The target is a type II toxin-antitoxin system PemK/MazF family toxin from Phascolarctobacterium: MVIKKWQIYTLNLNPVIGSEQSGTRPAIVVSSNSVNHLHQVTILPITSVKTVNPTIYPNEVYLPKEASHLSKDSIVLAHQIRTIDKRRLMTFVGTLTDEKLTAQITEAIAYQLGE

The starting antibody Fv, with heavy (HC) and light (LC) chains each numbered sequentially: VH: QVQLTESGPGLVAPSQSLSITCTVSGFPLIIYNMHWVRQPPGKGLEWLVVIKNSGRKIYNSALKSRLSISKDNSKSQVFLKMNSLQTDDTAMYYCARHRLIGYWGQGTTLTVSS VL: DIELTQSPATLSVTPGDSVSLSCRASQSVKFYLHWYQQKSHESPRLLIKYTDDLLSGIPSRFSGSGSGTDFTLSINSVETEDFGMYFCQQSKSSRLTFGGGTKLEIK

Predicted complex (target, then binder):
């Protein structure tokens, strides 16, 4: 299975502890394609928008459904960054190609990591 | 509701130092990058400095020898200091949240005059 | 540092006119170019982020375009509330810079 940066998959994040993002949900691959040939990839979980005007923190990105191929407007959670075995990946959803959104996700990761 | 409020001395003599405080509310200061921007009367905007959530600082290259920035996360305050003031440092001084500045303070006026 | 040059310095127009404001960068900023409006005695207000993304609550008569080094803010059918200063700002560099501004004034 060839996994590429900016691809969105559903996956199961369990088991988890505490406030870690859990359950079966979409996630976006953010690891470079040079390392995506290995057994593991790094992902950010995606959660659906629950309120009309959600607060988007600097380590989060608003993701319109039109750009994500998901059924709902969503939020990418850079504070839930996780390296996982590829076997956790389930269904391919689509690829995020909007360069402004991928730049915002990169910036959210940098914020999370103090860069 | 997010609020940013600048306070400073108003009038300062040339060669003296400026100290301005930005007091914030409605968000935890520790999680945001904070910026200072100034605007001379009738002129454009000049970015001065950022203090990042990590504590890293990046300064306007032309002014870096005269500027310092610090913050106190527990008091929700950001501090700007500028040394060796001259009359062309007369401006409105704003604090701002984030590099895409959607939240600006009202500004505080500094006049540098003998 | 990345220099932004705005032109013209002043635009005098009648309400109902359509206008374009130019911003040129000294080196590529890709799409990291943002537009602000500032009315008399007010703080600046972000209108457009990332070249063409309109902020919530900004009228649809505002639009942005361009890439790299050449950017345009367009106002279709200027209204009386639109008069004021307009600034571009880049965030490609960690050292932010603003353009010198364009004044939009009534003719």
């Amino acid at each position: 299975m060839v996994i590429k940066k900016w691809q969105i998959y559903t996956l199961n994040l369990n088991p988890v502890i505490g406030s870690e993002q859990s359950g079966t949900r979409p996630a976006i691959v953010v690891s470079s394609n040079s390392v995506n040939h290995l057994h593991q990839v790094t992902i950010l979980p995606i959660t659906s928008v629950k309120t009309v005007n959600p607060t988007i923190y600097p380590n989060e990105v608003y993701l319109p459904k039109e750009a994500s191929h998901l059924s709902k407007d969503s939020i990418v959670l850079a504070h839930q960054i996780r390296t996982i075995d590829k076997r956790r990946l389930m269904t391919f959803v689509g690829t995020l190609t909007d360069e402004k959104l991928t730049a915002q996700i990169t910036e959210a990761i940098a914020y999370q990591l103090g860069e | 509701q997010v609020q940013l409020t600048e306070s400073g001395p108003g009038l300062v003599a040339p060669s003296q130092s400026l100290s301005i405080t930005c007091t914030v509310s409605g968000f935890p200061l520790i999680i945001y990058n904070m910026h200072w921007v100034r605007q001379p009367p009738g002129k454009g905007l000049e970015w001065l400095v950022v203090i990042k959530n990590s504590g890293r600082k990046i300064y306007n290259s032309a002014l870096k020898s005269r500027l310092s920035i610090s913050k106190d996360n527990s008091k929700s305050q950001v501090f700007l200091k500028m040394n060796s003031l001259q009359t062309d440092d007369t401006a409105m001084y704003y604090c701002a949240r984030h590099r895409l500045i959607g939240y600006w303070g009202q500004g505080t006026t500094l006049t540098v005059s003998s | 540092d990345i220099e932004l040059t705005q032109s013209p310095a002043t635009l005098s127009v009648t309400p109902g006119d359509s206008v374009s404001l130019s911003c040129r960068a000294s080196q590529s900023v890709k799409f990291y170019l943002h537009w602000y409006q500032q009315k008399s005695h007010e703080s600046p207000r972000l209108l457009i982020k990332y070249t063409d993304d309109l902020l919530s609550g900004i009228p649809s008569r505002f639009s942005g375009s361009g890439s790299g080094t050449d950017f345009t803010l367009s106002i279709n059918s200027v209204e009386t509330e639109d008069f004021g200063m307009y600034f571009c700002q880049q965030s490609k560099s960690s050292r932010l810079t603003f353009g010198g501004g364009t004044k939009l004034e009534i003719k």

All structures and binding effects here were computed rather than measured.

## Mutant 1

The model said HC R99Y + LC F31Y greatly weakened the interface. HC R99 had formed a salt bridge with target E107, and LC F31 had rested on the target's helical E99, K100 and A103. Tyrosine removed the charge from one and added a hydroxyl to the other, but no reliable pose emerged to show which mattered.

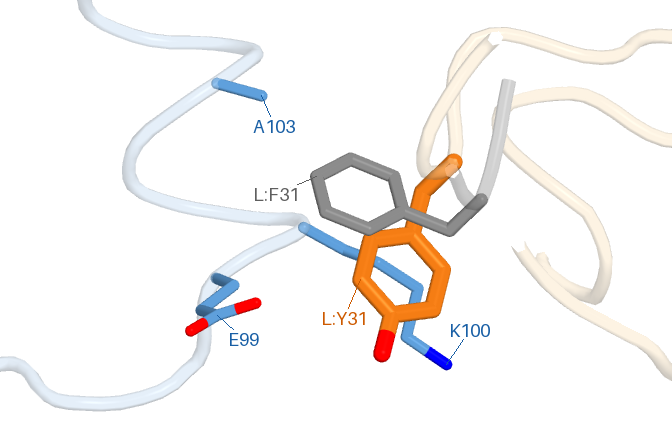
LC F31Y near target E99, K100 and A103, with the old side chain gray, the new one orange and target residues blue. Each close-up shows one of several predicted models, with close polar atoms joined by dashes; some don't hold up in repeat predictions, and the text doesn't count them.

## Mutant 2

HC I30D + HC Y32S + LC Y50P + LC D53E was predicted to be highly unfavorable. The complex could not be modelled with confidence. Stripping two rings may have been costly: HC Y32 had covered target P58, while LC Y50 had lain against target K100 and Q104 and hydrogen-bonded to E107.

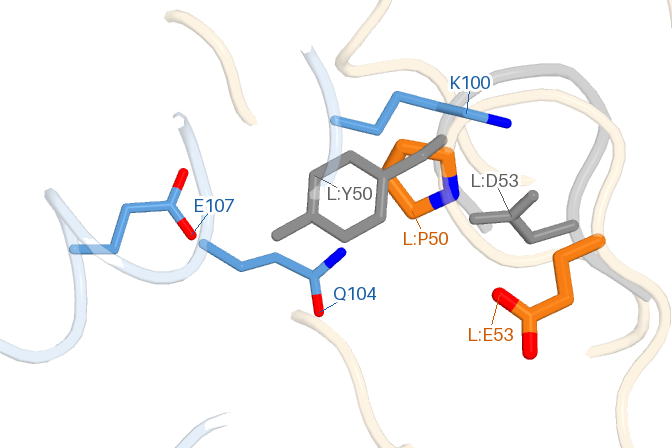
LC Y50P + LC D53E laid onto the earlier design's pose, with target K100, Q104 and E107.

## Mutant 3

HC I31L + HC K52Q + HC N53F + HC R99Y was expected to weaken binding. HC L31 lost the packing on target Y57, HC Q52 the hydrogen bond to target E115's backbone, and HC Y99 the salt bridge. HC F53 touched target Y111 and G114 but could not hydrogen-bond as asparagine had. The added nonpolar contact apparently did not cover these losses.

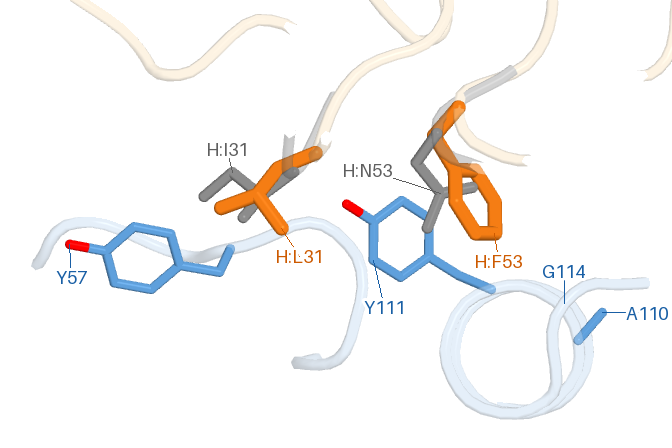
HC I31L + HC N53F with target Y57, A110, Y111 and G114.

## Mutant 4

Predicted binding deteriorated after HC N53V + HC R99P + LC F31V + LC D53P. HC V53 no longer hydrogen-bonded to target Y111, and the smaller LC V31 fell short of target A103. The prolines removed salt bridges to target E107 and K100, so lost polar pairing plausibly contributed.

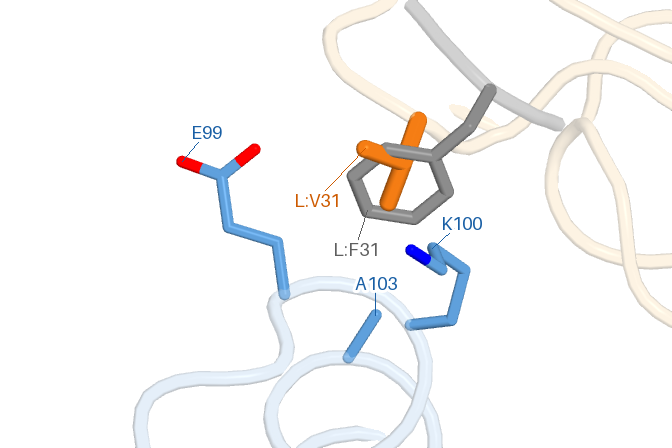
LC F31V with target E99, K100 and A103.

## Mutant 5

Carrying HC I31M + HC N53H, the binder was probably stronger than the starting design. In CDR-H1, M31 kept isoleucine's packing on target Y57 and backbone hydrogen bond to target Y111. In CDR-H2, H53 lay against target Y111 and hydrogen-bonded to its backbone. Histidine may suit this spot by offering both a ring and polar nitrogens, though neither mutation was tested alone. HC R56 lost its bond to target E115, but both mutations were carried forward.

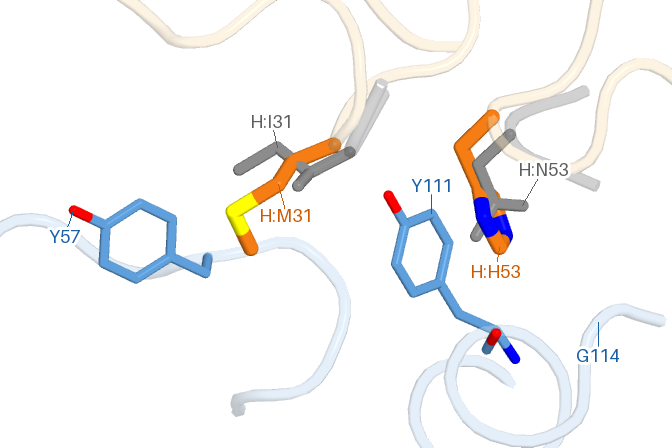
HC I31M + HC N53H with target Y57, Y111 and G114.

## Mutant 6

Calculations indicated that HC Y32R + LC D52N disfavored complex formation relative to mutant 5. HC R32 still touched target P58 but lost a backbone hydrogen bond to target Y111, and LC N52 reduced a salt bridge with target K100 to a hydrogen bond. Arginine may be a poor substitute for a flat ring against proline.

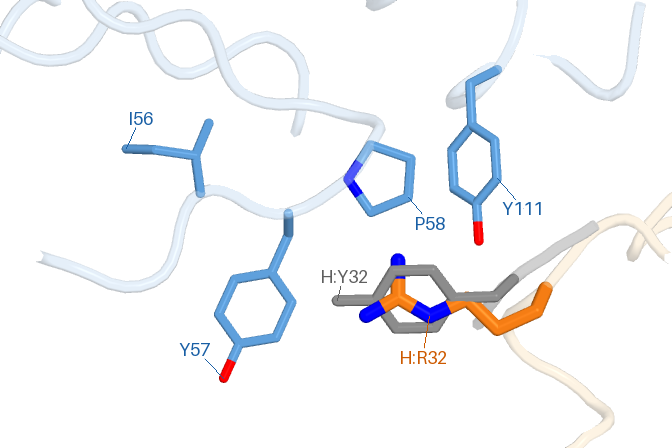
HC Y32R with target I56, Y57, P58 and Y111.

## Mutant 7

The model said HC Y32R + HC N33L + HC R99L + LC F31W severely weakened the interface. No trustworthy pose was found. HC N33 and HC R99 only grazed the target in mutant 5, so suspicion fell more on losing the HC Y32 ring or enlarging LC F31.

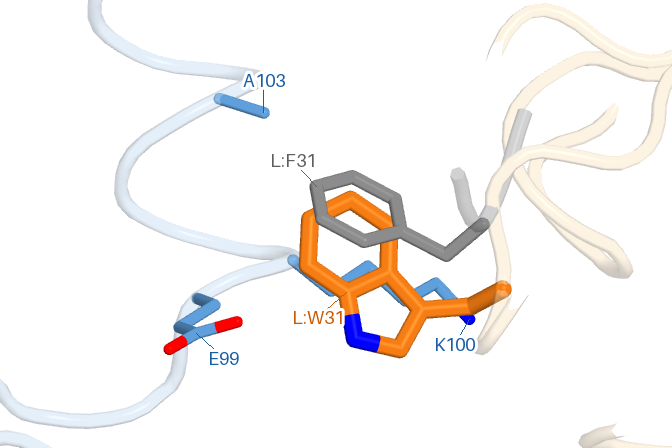
LC F31W with target E99, K100 and A103.

## Mutant 8

HC Y32A + HC H53V + LC F31W was computed to be very unfavorable. Its placement on the target was uncertain. The HC mutations removed the rings against target P58 and Y111, and tryptophan may have been too bulky for the surface around target A103.

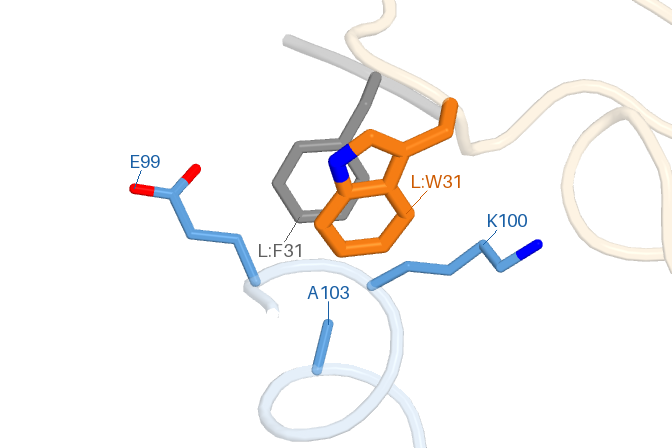
LC F31W beside target E99, K100 and A103.

## Mutant 9

HC H53K + LC Y50R was expected to weaken binding sharply. Flexible cations replaced two rings that had both packed and hydrogen-bonded. LC R50 could in principle pair with target E107 but might also repel target K100; without a dependable pose, that remained a guess.

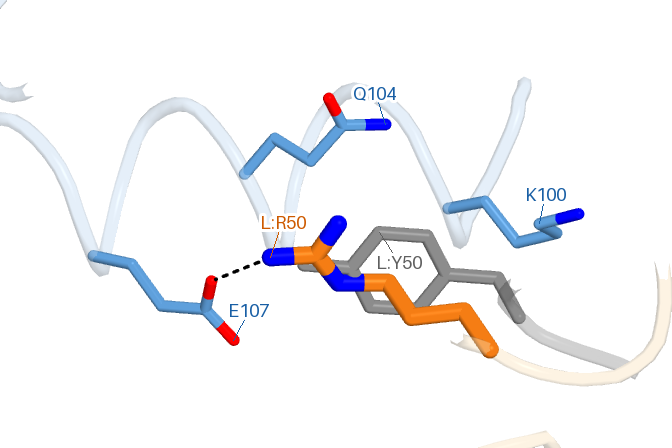
LC Y50R with target K100, Q104 and E107.

## Mutant 10

Modelled binding deteriorated badly after LC F31A + LC Y32N + LC Y50L. LC A31 lost target A103, and LC N32 only brushed it. LC L50 still lay on target K100 and Q104 but had no hydroxyl for E107. A new salt bridge from HC R56 to target E115 evidently could not offset losing three aromatics.

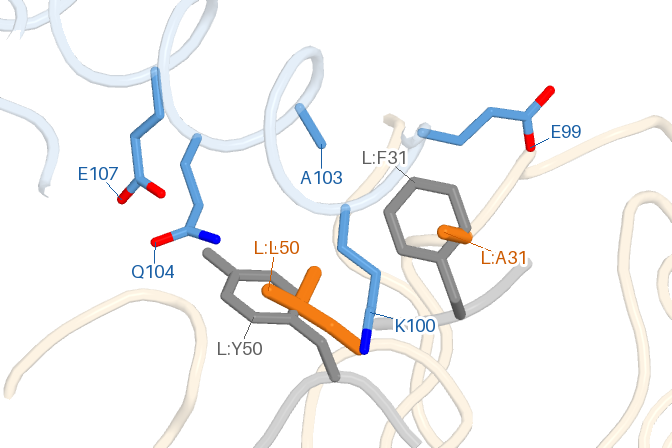
LC Y50L + LC F31A with target E99, K100, A103, Q104 and E107.

## Mutant 11

With HC I101L + HC G102D + LC S91N, the binder was probably stronger than mutant 5. None of these CDR3 positions contacted the target steadily before or after, so their own contacts did not explain the gain. Nearby HC H98 now packed against target P58, suggesting an indirect effect on loop shape. All three were kept.

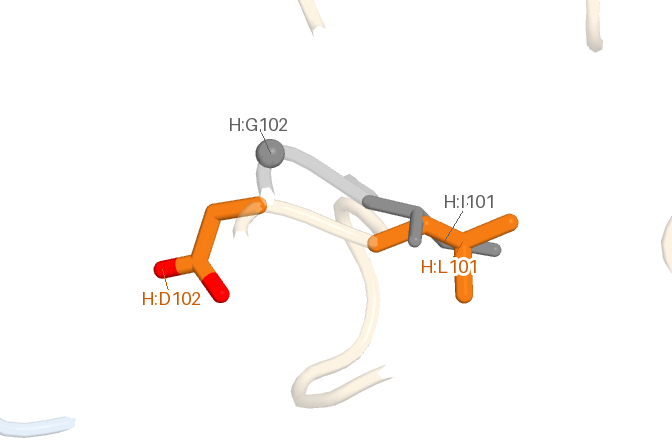
HC I101L + HC G102D, with no target residue close enough to draw.

## Mutant 12

Calculations indicated that HC Y32H + LC Y50H + LC D52E strongly disfavored the complex compared with mutant 11. HC H32 lost tyrosine's packing on target Y57 and P58, and HC H98 also left P58. LC H50 no longer reached target Q104 or E107. LC E52 preserved the salt bridge to target K100, so the shorter rings were the likelier cause.

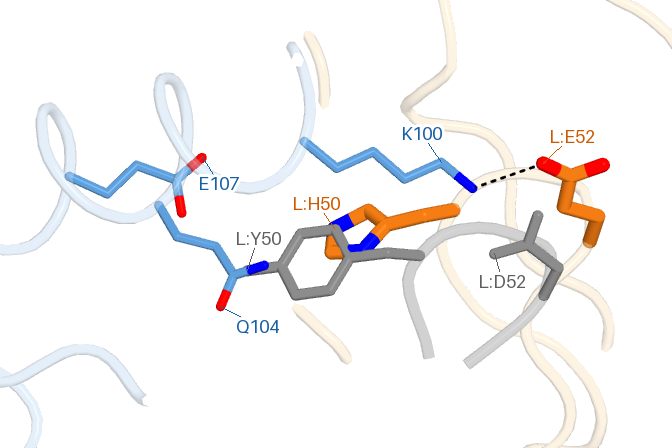
LC Y50H + LC D52E with target K100, Q104 and E107.

## Mutant 13

The model said HC S54T + HC R56K + LC T51A + LC D52S strengthened the interface over mutant 11. HC T54 sat against target G114 as serine had, while HC 56 and LC 51 made no lasting contact. LC S52 traded the salt bridge with target K100 for a hydrogen bond, suggesting that charge was dispensable with LC D53 next door. The contacts did not explain the improvement, but this became the best design so far.

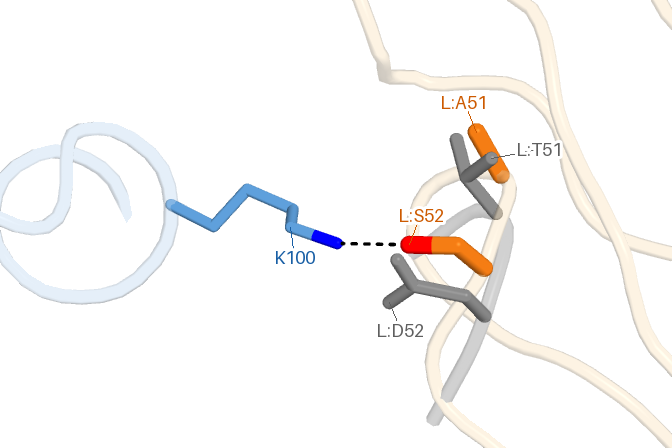
LC D52S + LC T51A with target K100.

## Mutant 14

HC P28S + HC I30H + LC F31E + LC Y32L was predicted to be far less favorable than mutant 13. LC E31 put a negative charge beside target E99, likely repelling it, and the salt bridge from LC K30 to that glutamate disappeared. LC L32 could not hydrogen-bond to target E107, and HC S28 lost proline's contact with target Y57.

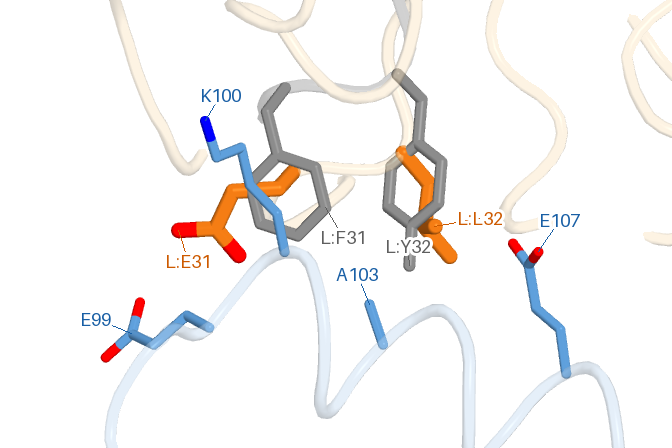
LC F31E + LC Y32L with target E99, K100, A103 and E107.

## Mutant 15

HC K52G + HC T54A + LC K30A + LC Y50G was expected to weaken binding greatly. LC A30 gave up the salt bridge to target E99, and HC A54 scarcely reached target G114. LC G50 retained only a backbone hydrogen bond to target K100, apparently too little without the ring and hydroxyl.

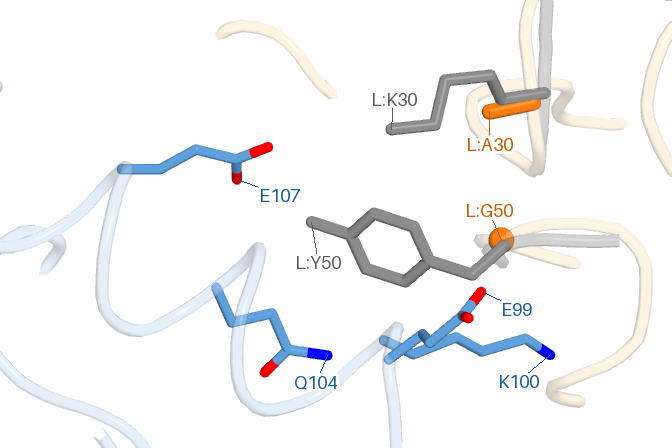
LC Y50G + LC K30A with target E99, K100, Q104 and E107.

## Mutant 16

Computed binding deteriorated after LC F31Y + LC Y32N. LC N32 kept the hydrogen bond to target E107, but LC Y31 lost target A103. The bonds from LC K30 to target E99 and from the LC Y50 backbone to target K100 also vanished, hinting that even conservative changes could unseat the light chain.

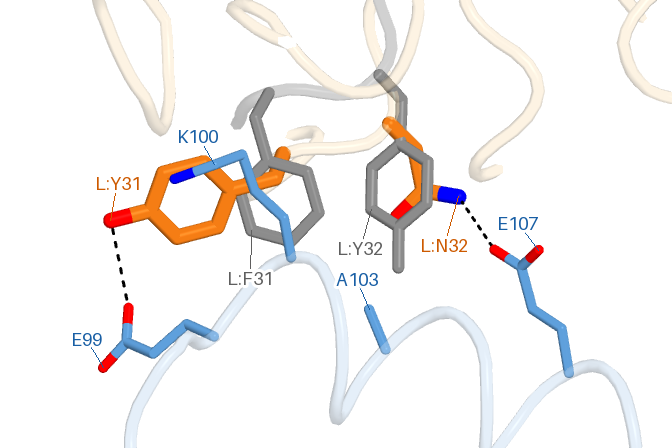
LC F31Y + LC Y32N with target E99, K100, A103 and E107.

## Mutant 17

Carrying HC I30A + HC H98G + LC L55E, the binder was probably no different from the best design so far. HC 30 remained marginal at target Y111, and LC 55 still made no steady contact. HC G98 lost the packing on target P58, which therefore seemed nonessential. These mutations were not kept.

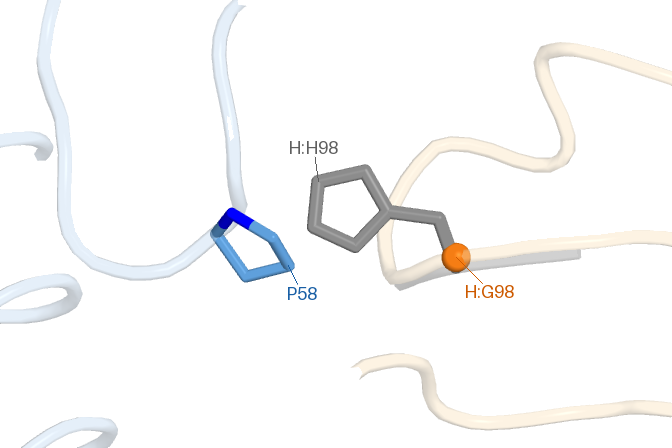
HC H98G with target P58.

## What the predictions favored

The best design overall was mutant 13, which included the mutations from mutants 5 and 11. It had a confidently modelled interface and was predicted to bind far better than the start: VH: QVQLTESGPGLVAPSQSLSITCTVSGFPLIMYNMHWVRQPPGKGLEWLVVIKHTGKKIYNSALKSRLSISKDNSKSQVFLKMNSLQTDDTAMYYCARHRLLDYWGQGTTLTVSS VL: DIELTQSPATLSVTPGDSVSLSCRASQSVKFYLHWYQQKSHESPRLLIKYASDLLSGIPSRFSGSGSGTDFTLSINSVETEDFGMYFCQQNKSSRLTFGGGTKLEIK

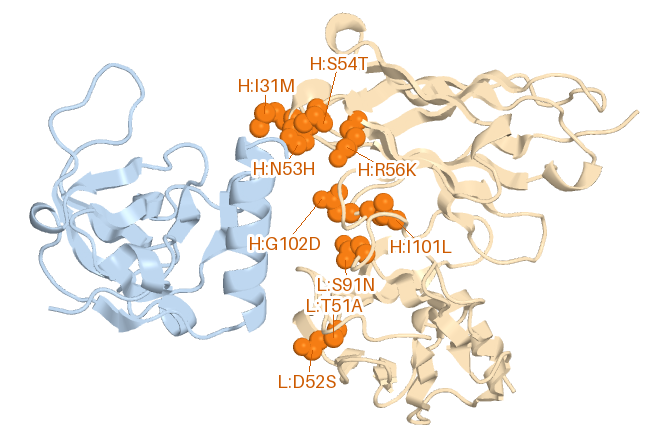
The final complex, with the target pale blue, the binder pale orange and side chains differing from the start as orange spheres.

Because mutations always came in groups, preferences at single positions remain inferences. Against the target's helical E99 to E107 stretch, the predictions favored light-chain aromatics flanked by complementary charges. LC F31 covered target E99, K100 and A103, LC Y50 covered K100 and Q104, and both LC Y32 and LC Y50 hydrogen-bonded to E107. LC K30 paired with target E99 and LC D53 with target K100, while a small neutral hydrogen-bonding residue sufficed at LC 52.

On the heavy chain, they favored nonpolar and aromatic surfaces from HC P28, M31 and Y32 against the target's Y57/P58 loop. They also favored a ring able to hydrogen-bond at HC 53 beside target Y111, and a small residue such as threonine at HC 54 against target G114.

The predictions argued against placing an acid near target E99, removing hydrogen-bonding capacity at HC 53, and replacing HC Y32, LC F31, LC Y32 or LC Y50. Every mutant that changed one of those four aromatics was predicted to bind worse, even when the replacement was another ring.